# Recognition of a Thermus YbjN domain-containing protein by a nanobody

The target was a YbjN domain-containing protein from Thermus.

Target sequence: MLSMQKVVQDLSAFVKSQGWTIRLQKVDEDGDGIVAFSPKDGFNLTLMVSPEQDGLFFYILGGAYSSKEFAGLSLEALALAVTSKIKAAKCFTDNDGDLHFRIEGFTHDPATLPPILPRLVKVLDDATDIAAAFRLFRGLLGR

Starting nanobody, numbered sequentially rather than by an antibody scheme: QVQLVESGGGLVQPGRSLRLSCAASGYAISDRYLAWYRQAPGKQRELVASIFPRGSTEYADSVKGRFTISRDNGKNTVYLQMNSLKPEDTAVYYCNVDVTDYWGQGTQVTVSS

Folding the sequences together gives this model.
């Protein structure tokens, strides 16, 4: 099952079925796919999918969060704690010190990705809520 | 923050060439979907050229054969070579990574006799 056109079509259909808005949907000649979508106004995500020899690689990313939104915290320590302690997400700082969240994964069966997408979106949505993200990270560090 | 800094625009006569550059910082552009967009006054921003992670390219019909997108992963930079420029190419040009909300200030290209 290696039709990336069908993979992206199925992902896009699933996104639409959730009531989320598609901003871009493409597959190139190498089978690399992109689905840019918005679960709600102001919350914009980009899902990339690439064929692998034995399945699919995917990643999802959203916007960066200003270092000012986390004033009083060591963003490097926070990023490390998130990366080491929560499922599925990488957290890192860029050259300007802003915080990013990114989810990556592999699957042998592309059909497994649409059903888990709402959970991954929720992880990223929680990360855009500074208060919720702060409570989550402090909870992980303090436990 | 991911920063995208466009440069290389200017005022040129029809038929001339320009090379736009977009220096990215914040993380590597390898394995990314990279694109150039343009926006003329009073018009919506439109996709001009894109390059997928493994190197395939796509172009708007209005620029095919004249424009070439490329990248240099070592310099973390995306390029747009614009040949045979026409007045209708006049716009502010922006680069973008992974179809994100991050937009730079862009670089103005004006093609006028």
């Amino acid at each position: 099952m290696l039709s990336m056109q069908k993979v992206v079509q199925d992902l896009s259909a699933f996104v639409k079925s959730q009531g989320w808005t598609i901003r871009l949907q493409k597959v190139d000649e190498d089978g690399d796919g992109i689905v840019a979508f918005s679960p709600k106004d102001g919350f914009n995500l980009t899902l990339m999918v690439s064929p692998e020899q034995d399945g699919l690689f995917f990643y999802i990313l959203g916007g960066a969060y200003s270092s000012k939104e986390f004033a009083g915290l060591s963003l490097e320590a926070l990023a490390l704690a998130v990366t080491s302690k929560i499922k599925a997400a990488k957290c890192f700082t860029d050259n300007d010190g802003d915080l990013h969240f990114r989810i990556e994964g592999f699957t042998h069966d592309p059909a497994t990705l649409p059903p888990i997408l709402p959970r991954l979106v929720k992880v990223l949505d929680d990360a855009t809520d500074i208060a919720a993200a702060f409570r989550l990270f402090r909870g992980l560090l303090g436990r | 923050q991911v920063q995208l800094v466009e440069s290389g625009g200017g005022l040129v006569q029809p038929g001339r060439s320009l090379r736009l550059s977009c220096a990215a910082s914040g993380y590597a552009i390898s394995d990314r979907y990279l694109a150039w967009y343009r926006q003329a006054p009073g018009k919506q921003r439109e996709l001009v050229a894109s390059i997928f992670p493994r190197g395939s390219t796509e172009y708007a019909d209005s620029v095919k054969g004249r424009f070439t997108i490329s990248r240099d992963n070592g310099k973390n930079t995306v390029y747009l070579q614009m040949n045979s420029l026409k007045p209708e190419d006049t716009a502010v040009y922006y680069c973008n990574v992974d179809v994100t909300d991050y937009w730079g200030q862009g670089t103005q290209v004006t093609v006028s006799s």

None of these binders was made or assayed; all structures and binding effects were predicted.

## Round 1: Tyr27→Met and Asp98→Ser

Relative to the starting nanobody, the first baseline, Tyr27→Met in CDR1 with Asp98→Ser in CDR3 was predicted to reduce binding sharply. Binder Tyr27 had made no steady contact, while binder Asp98 had rested against target Thr46. The variant could not be placed reliably on the target, and neither mutation could be blamed alone.

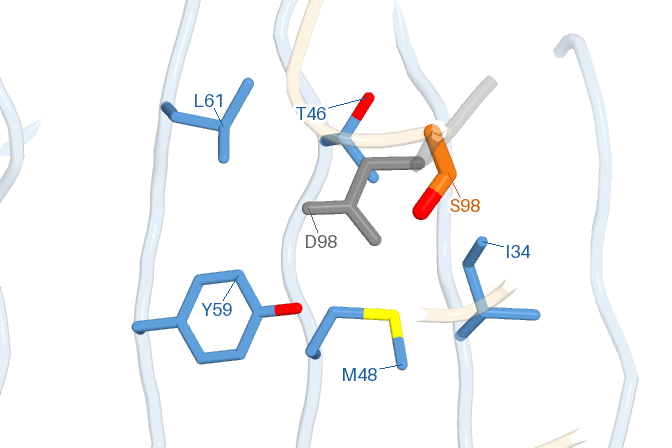
Asp98→Ser near target Ile34, Thr46 and Met48, with the old side chain gray, the new one orange and target residues blue. Throughout, dashed lines are the polar contacts of just the one model drawn; a bond that most other predictions lack is treated as absent in the text.

## Round 2: Arg32→Gly and Val99→Gly

With Arg32→Gly in CDR1 and Val99→Gly in CDR3, the nanobody was predicted to outbind the baseline, and replaced it. Arg32 had only grazed target Leu61, and Gly32 made no steady contact. Val99 had formed a backbone hydrogen bond to target Arg23 and leaned on Leu24, whereas Gly99 merely brushed both. Elsewhere, binder Asp31 gained packing against target Leu61, and binder Phe52 against target Gly33 and Met48. Removing bulk may have let the neighbouring residues settle closer.

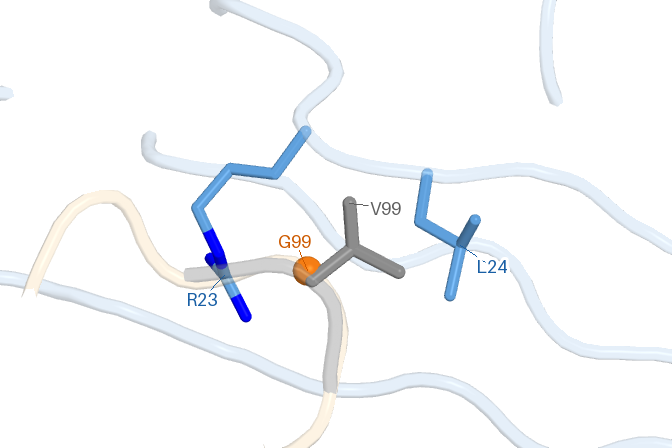
Val99→Gly beside target Arg23 and Leu24.

## Round 3: Ser56→Thr

Ser56→Thr in CDR2 produced looser predicted binding than the baseline. Serine had rested against target Asp28; threonine kept that contact, reached Glu29 and hydrogen-bonded to Asp28 and Asp30. However, binder Phe52 lost its packing against target Gly33 and Met48, which perhaps mattered more than the new polar bonds.

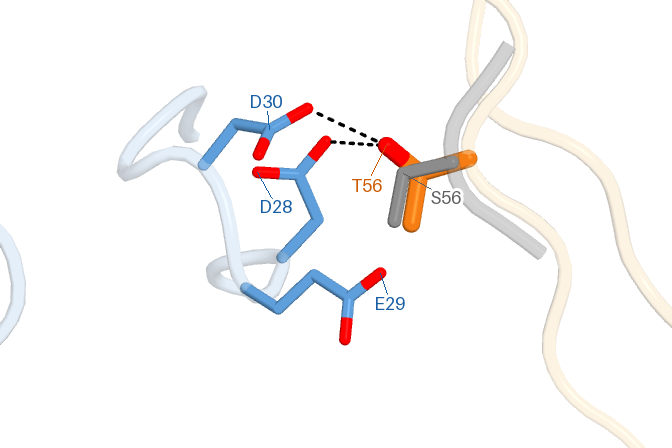
Ser56→Thr beside target Asp28, Glu29 and Asp30.

## Round 4: Gly26→Lys

Introducing Gly26→Lys in CDR1 gave tighter computed binding and a new baseline. Glycine had only skimmed target Ala64 and Asp98. Lysine lay against target Ser66, formed a salt bridge with Glu69 and made a backbone hydrogen bond to target Asp98. A long, positive side chain plausibly suited this acidic patch, although binder Asp31 lost packing against target Tyr59.

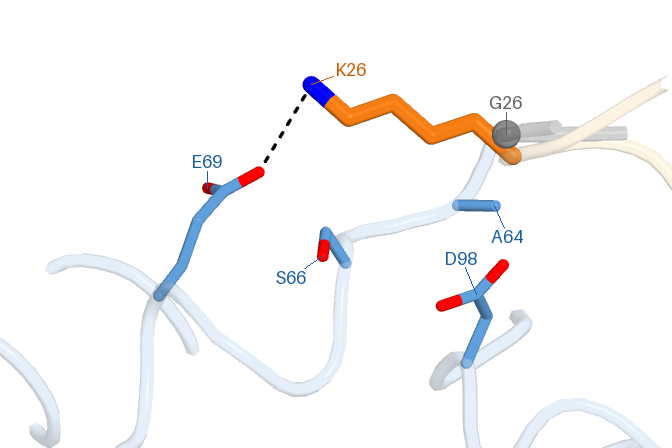
Gly26→Lys with target Ala64, Ser66, Glu69 and Asp98.

## Round 5: Phe52→Ala and Ser56→Asn

The Phe52→Ala, Ser56→Asn variant's predicted grip was far looser than before. In CDR2, Phe52 had covered target Lys26, Asp28, Asp32, Gly33, Ile34 and Met48, and Ser56 had touched Asp28. No dependable binding mode remained. Loss of the broad aromatic ring was the likelier cause, though it was not examined separately.

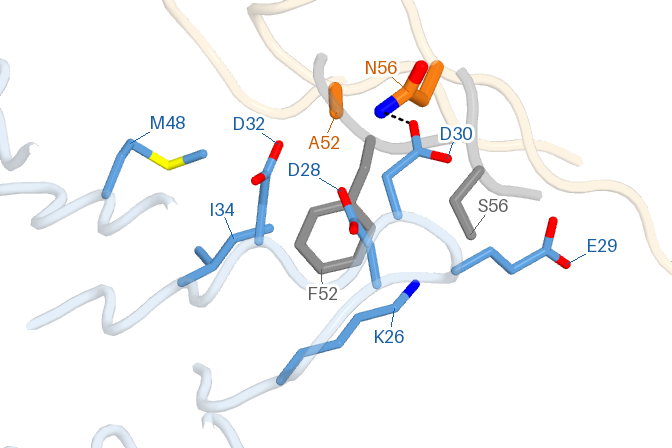
Phe52→Ala and Ser56→Asn with target Lys26, Asp28, Ile34 and Met48.

## Round 6: Gly99→Leu

The modelled effect of Gly99→Leu was to reduce binding greatly. Binder Gly99 had lightly touched target Arg23 and Leu24, and with leucine no convincing complex emerged. The loop may have lacked room for a large side chain against this target strand.

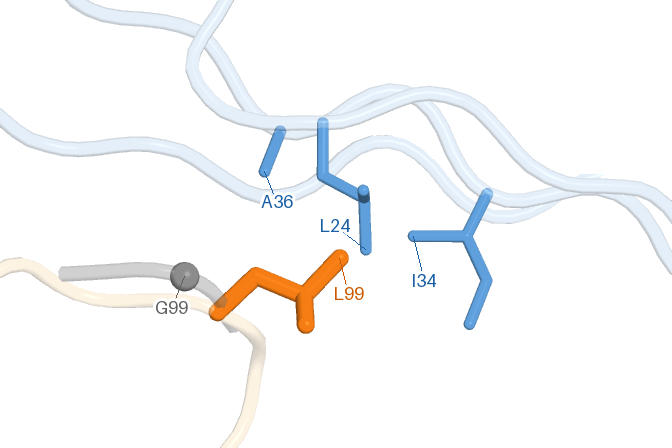
Gly99→Leu near target Leu24, Ile34 and Ala36.

## Round 7: Tyr27→Gly and Asp98→Tyr

With Tyr27→Gly and Asp98→Tyr in place, the binder was predicted to fall far short of the baseline. By now binder Tyr27 lay against target Leu61, while binder Asp98 contacted target Ile34 and Thr46, with a hydrogen bond to Thr46 and a backbone one to Arg23. The variant found no reliable orientation. Either removing the CDR1 ring or crowding the small CDR3 site could have been responsible.

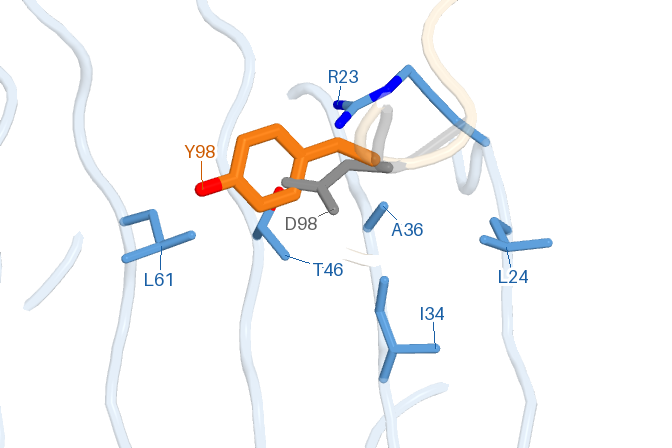
Asp98→Tyr near target Arg23, Ile34 and Thr46.

## Round 8: Tyr33→Arg and Asp98→Val

Tyr33→Arg and Asp98→Val in the binder produced much looser computed binding, with no trustworthy placement. Tyr33 in CDR1 had lain across target Leu24, Lys26 and Ile34, a largely nonpolar patch whose lysine might repel arginine. Valine, for its part, had no polar side chain to offer target Thr46. The two effects could not be separated.

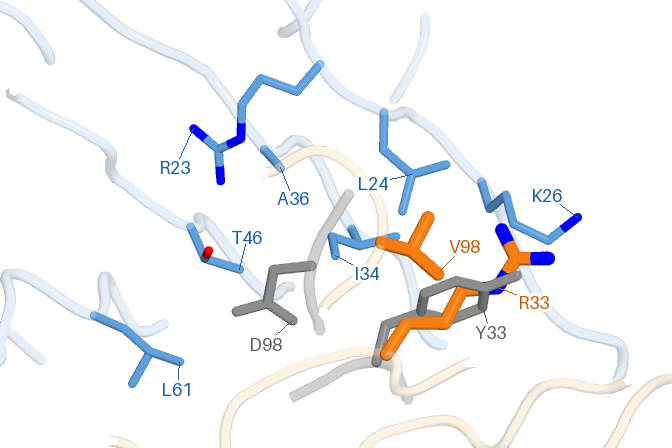
Tyr33→Arg and Asp98→Val with target Leu24, Lys26, Ile34 and Thr46.

## Round 9: Gly99→Asp

When Gly99→Asp was introduced, predicted binding became much looser. Glycine had sat at the edge of target Arg23 and Leu24, so a salt bridge was conceivable, yet no credible complex formed. Since leucine had also failed, size or backbone freedom seemed more important here than charge.

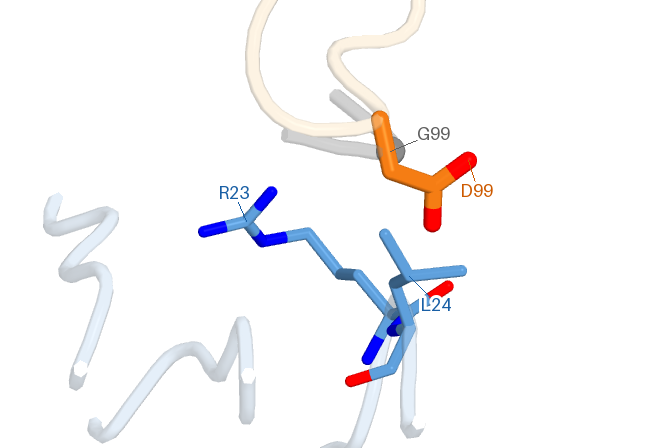
Gly99→Asp beside target Arg23 and Leu24.

## Round 10: Asp31→Glu and Tyr33→Asp

The Asp31→Glu, Tyr33→Asp variant's modelled hold was far weaker than the baseline's, and its position uncertain. Binder Asp31 had made a backbone hydrogen bond to target Tyr59, touched Leu61 and paired with Arg102. Glutamate kept the charge but lengthened the reach, while aspartate at binder position 33 removed the ring covering target Leu24 and Ile34. The latter looked more disruptive, but was not isolated.

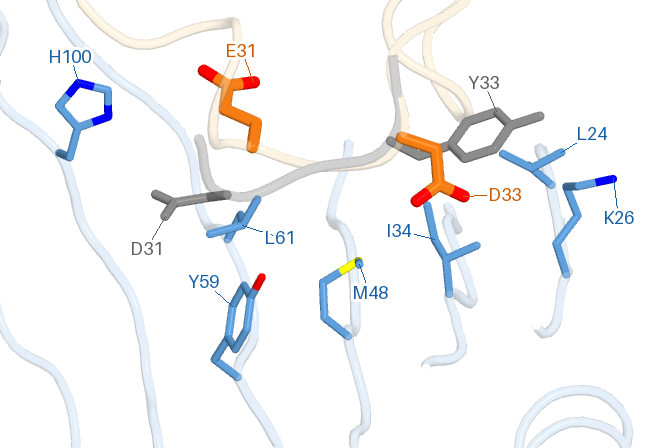
Asp31→Glu and Tyr33→Asp with target Leu24, Ile34, Tyr59 and Leu61.

## Round 11: Ala28→Ser and Gly99→Ala

Together, Ala28→Ser and Gly99→Ala were predicted to reduce binding. In CDR1, Ala28 had grazed target His100, and serine added only faint contacts with Ala64 and Asp94. Ala99 pressed against target Arg23 and Leu24, and binder Ser56 gained a hydrogen bond to target Asp28. However, hydrogen bonds from binder Asp31 to target Tyr59 and binder Asp98 to target Thr46 disappeared, as did Phe52's contact with target Met48. Even small additions may have shifted the whole nanobody.

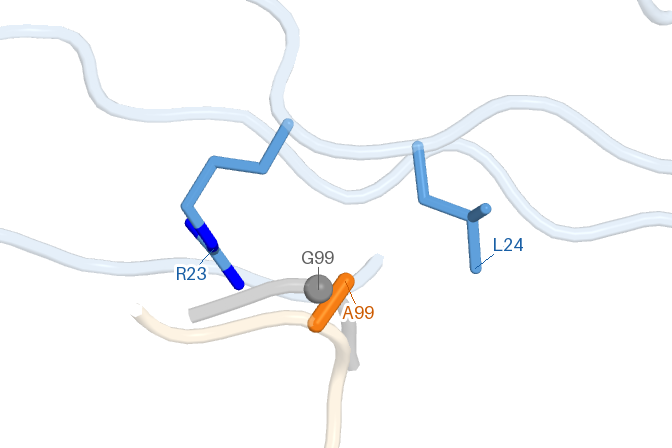
Gly99→Ala beside target Arg23 and Leu24.

## Round 12: Ala28→Ser and Gly99→Asn

Carrying Ala28→Ser and Gly99→Asn, the binder was expected to underperform the baseline severely. The original residues had only brushed target His100, Arg23 and Leu24, yet the variant had no well-defined fit. It differed from the previous variant only at position 99, suggesting that asparagine was tolerated less well than the smaller alanine.

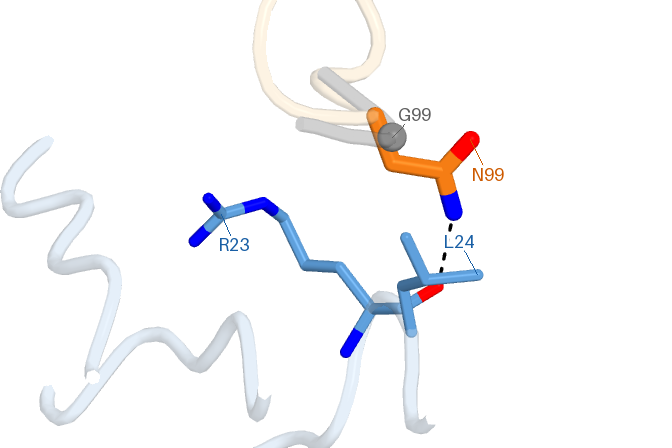
Gly99→Asn beside target Arg23 and Leu24.

## Round 13: Asp31→Tyr and Thr100→Ser

Asp31→Tyr with Thr100→Ser produced tighter predicted binding, and both entered the baseline. Tyr31 gave up the salt bridge to target Arg102 but hydrogen-bonded to it instead, kept the backbone bond to Tyr59, and spread over Tyr59, Leu61 and Arg102. Position 100 in CDR3 only grazed target Arg23 before and after. The contacts pointed to the aromatic ring, though the pairing left the credit uncertain.

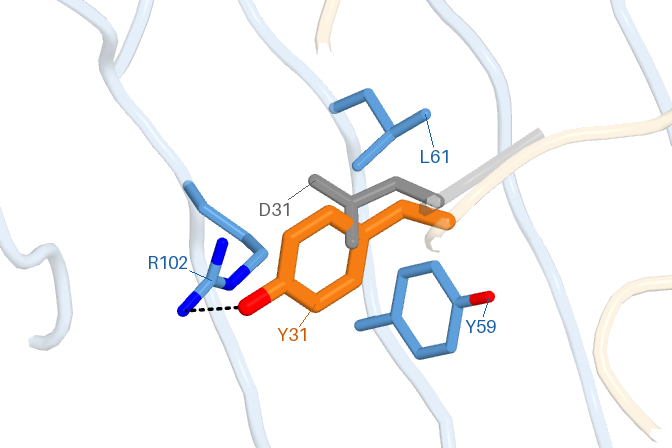
Asp31→Tyr with target Tyr59, Leu61 and Arg102.

## Round 14: Tyr31→Asn

Introducing Tyr31→Asn led to much looser computed binding. Asparagine retained the contacts with target Tyr59 and Leu61 but no longer engaged Arg102. Binder Tyr27 also lost target Leu61, and binder Asp98 lost target Ile34. Both aspartate and tyrosine had reached Arg102, which suggested that this interaction mattered.

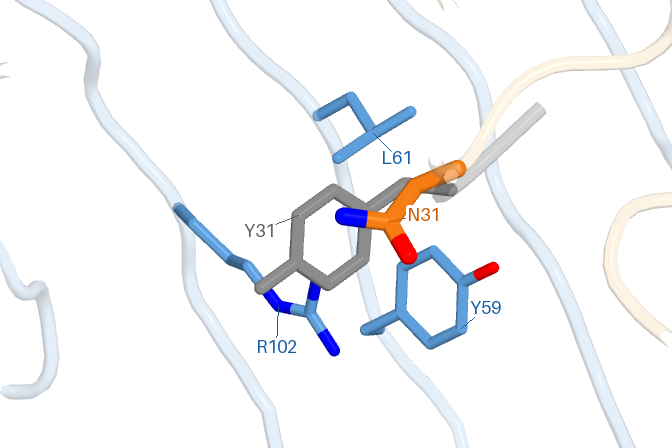
Tyr31→Asn with target Tyr59, Leu61 and Arg102.

## Round 15: Lys26→Met and Glu58→Val

The Lys26→Met, Glu58→Val variant's predicted grip was much looser than before. Methionine kept lysine's contact with target Ser66 and added Tyr65, but lost the backbone bond to target Asp98. In CDR2, valine made no steady contact where Glu58 had formed a salt bridge with target Lys26. Binder Tyr31 gained packing against target Phe92, apparently too little to offset the combined polar losses.

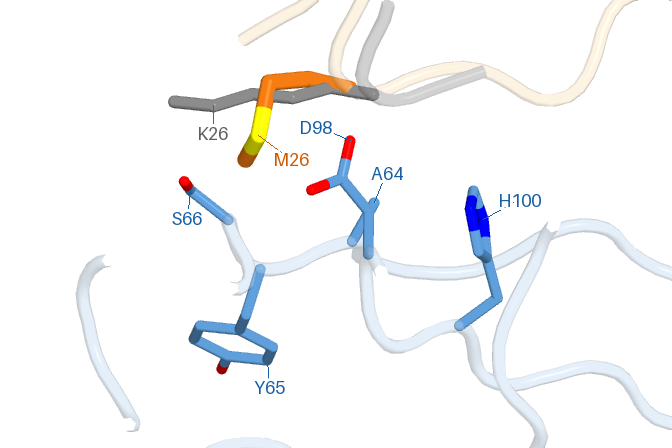
Lys26→Met with target Tyr65, Ser66 and Asp98.

## Round 16: Arg54→Gln

The computed effect of Arg54→Gln in CDR2 was a large reduction in binding. Glutamine still touched target Asp32 but could not reproduce arginine's salt bridge, and a new hydrogen bond from binder Ser56 to target Asp28 did not compensate. This acidic region seemed to call for a positive charge.

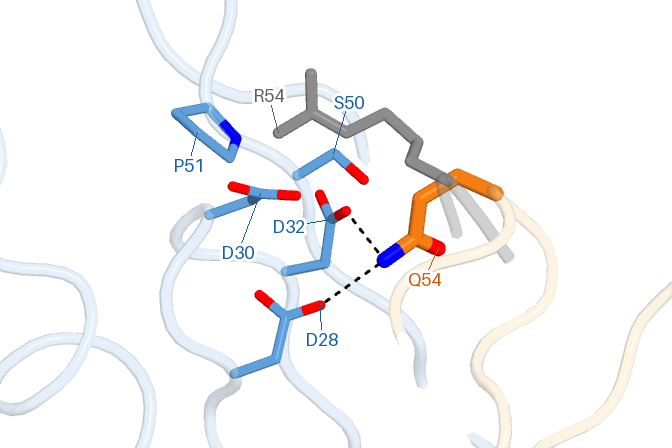
Arg54→Gln near target Asp28, Asp30 and Asp32.

## Round 17: Lys26→Gly and Gly99→Val

With the reversions Lys26→Gly and Gly99→Val, the binder was predicted to trail the baseline widely. Gly26 kept the backbone bond to target Asp98 but lost Ser66. Val99 regained its backbone bond to target Arg23 and packed against Arg23, Leu24 and Ala36. Meanwhile, binder Tyr31 lost target Leu61 and its hydrogen bond to Arg102, and binder Phe52 lost target Gly33. Closer contact at position 99 again coincided with losses elsewhere.

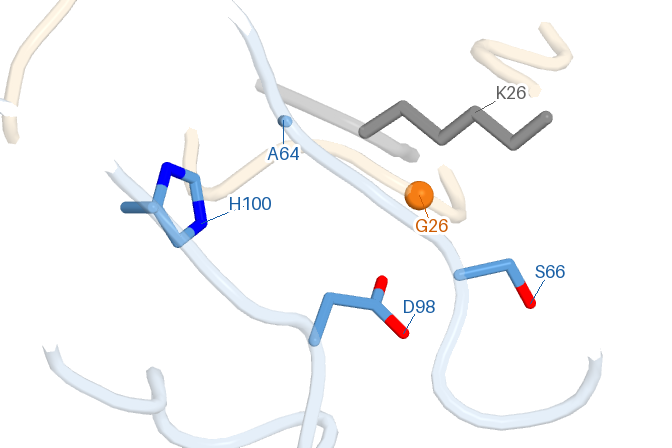
Lys26→Gly with target Ala64, Ser66 and Asp98.

## Round 18: Arg54→Phe

Arg54→Phe produced looser predicted binding than the baseline. The ring lay against target Asp32 and Ser50 in place of the salt bridge. Binder Phe52 gained target Val27 but lost Asp32, Gly33 and Ile34; binder Tyr31 reached target Phe92, and binder Ser56 hydrogen-bonded to target Asp28. The penalty was milder than with glutamine, perhaps because packing partly made up for the missing charge.

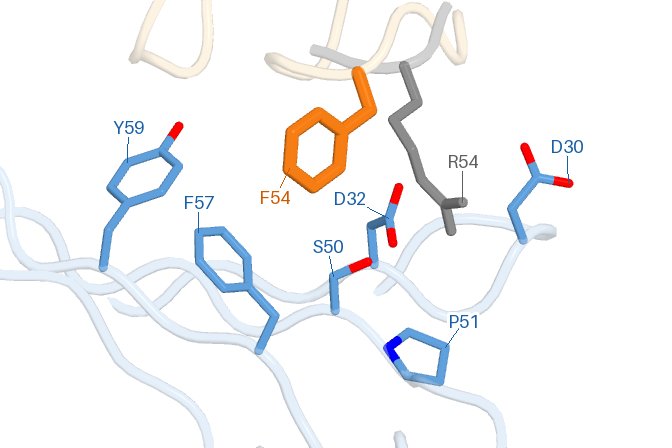
Arg54→Phe near target Asp32, Ser50 and Pro51.

## The resulting design

The best design came from round 13 and carried Gly26→Lys, Asp31→Tyr, Arg32→Gly, Val99→Gly and Thr100→Ser. It was predicted to bind far better than the starting nanobody, with moderate confidence in the modelled interface.

Final sequence: QVQLVESGGGLVQPGRSLRLSCAASKYAISYGYLAWYRQAPGKQRELVASIFPRGSTEYADSVKGRFTISRDNGKNTVYLQMNSLKPEDTAVYYCNVDGSDYWGQGTQVTVSS

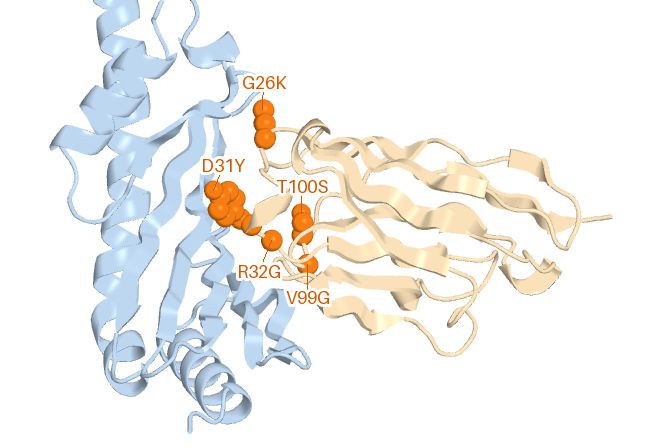
The final complex, with the target pale blue, the binder pale orange and side chains that differ from the start as orange spheres.

## What this target wants from a binder

The predictions favored aromatic binder residues over the target's strands: Tyr31 against Tyr59, Leu61 and Arg102, Tyr33 against Leu24 and Ile34, and Phe52 against Ile34 and Met48. Around them they favored complementary charges, most clearly binder Arg54 opposite target Asp32 and, on less direct evidence, binder Glu58 opposite target Lys26. Lysine suited binder position 26, near target Ser66 and Asp98. In CDR3 they favored glycine at 99 and a compact, hydrogen-bonding aspartate at 98, although binder positions 33, 52 and 98 were only ever mutated alongside others.

The predictions disfavored adding a side chain at 99, removing the aromatic rings and neutralizing Arg54. Extra local contacts, such as the hydrogen bonds from binder position 56, repeatedly failed to make up for established contacts lost elsewhere.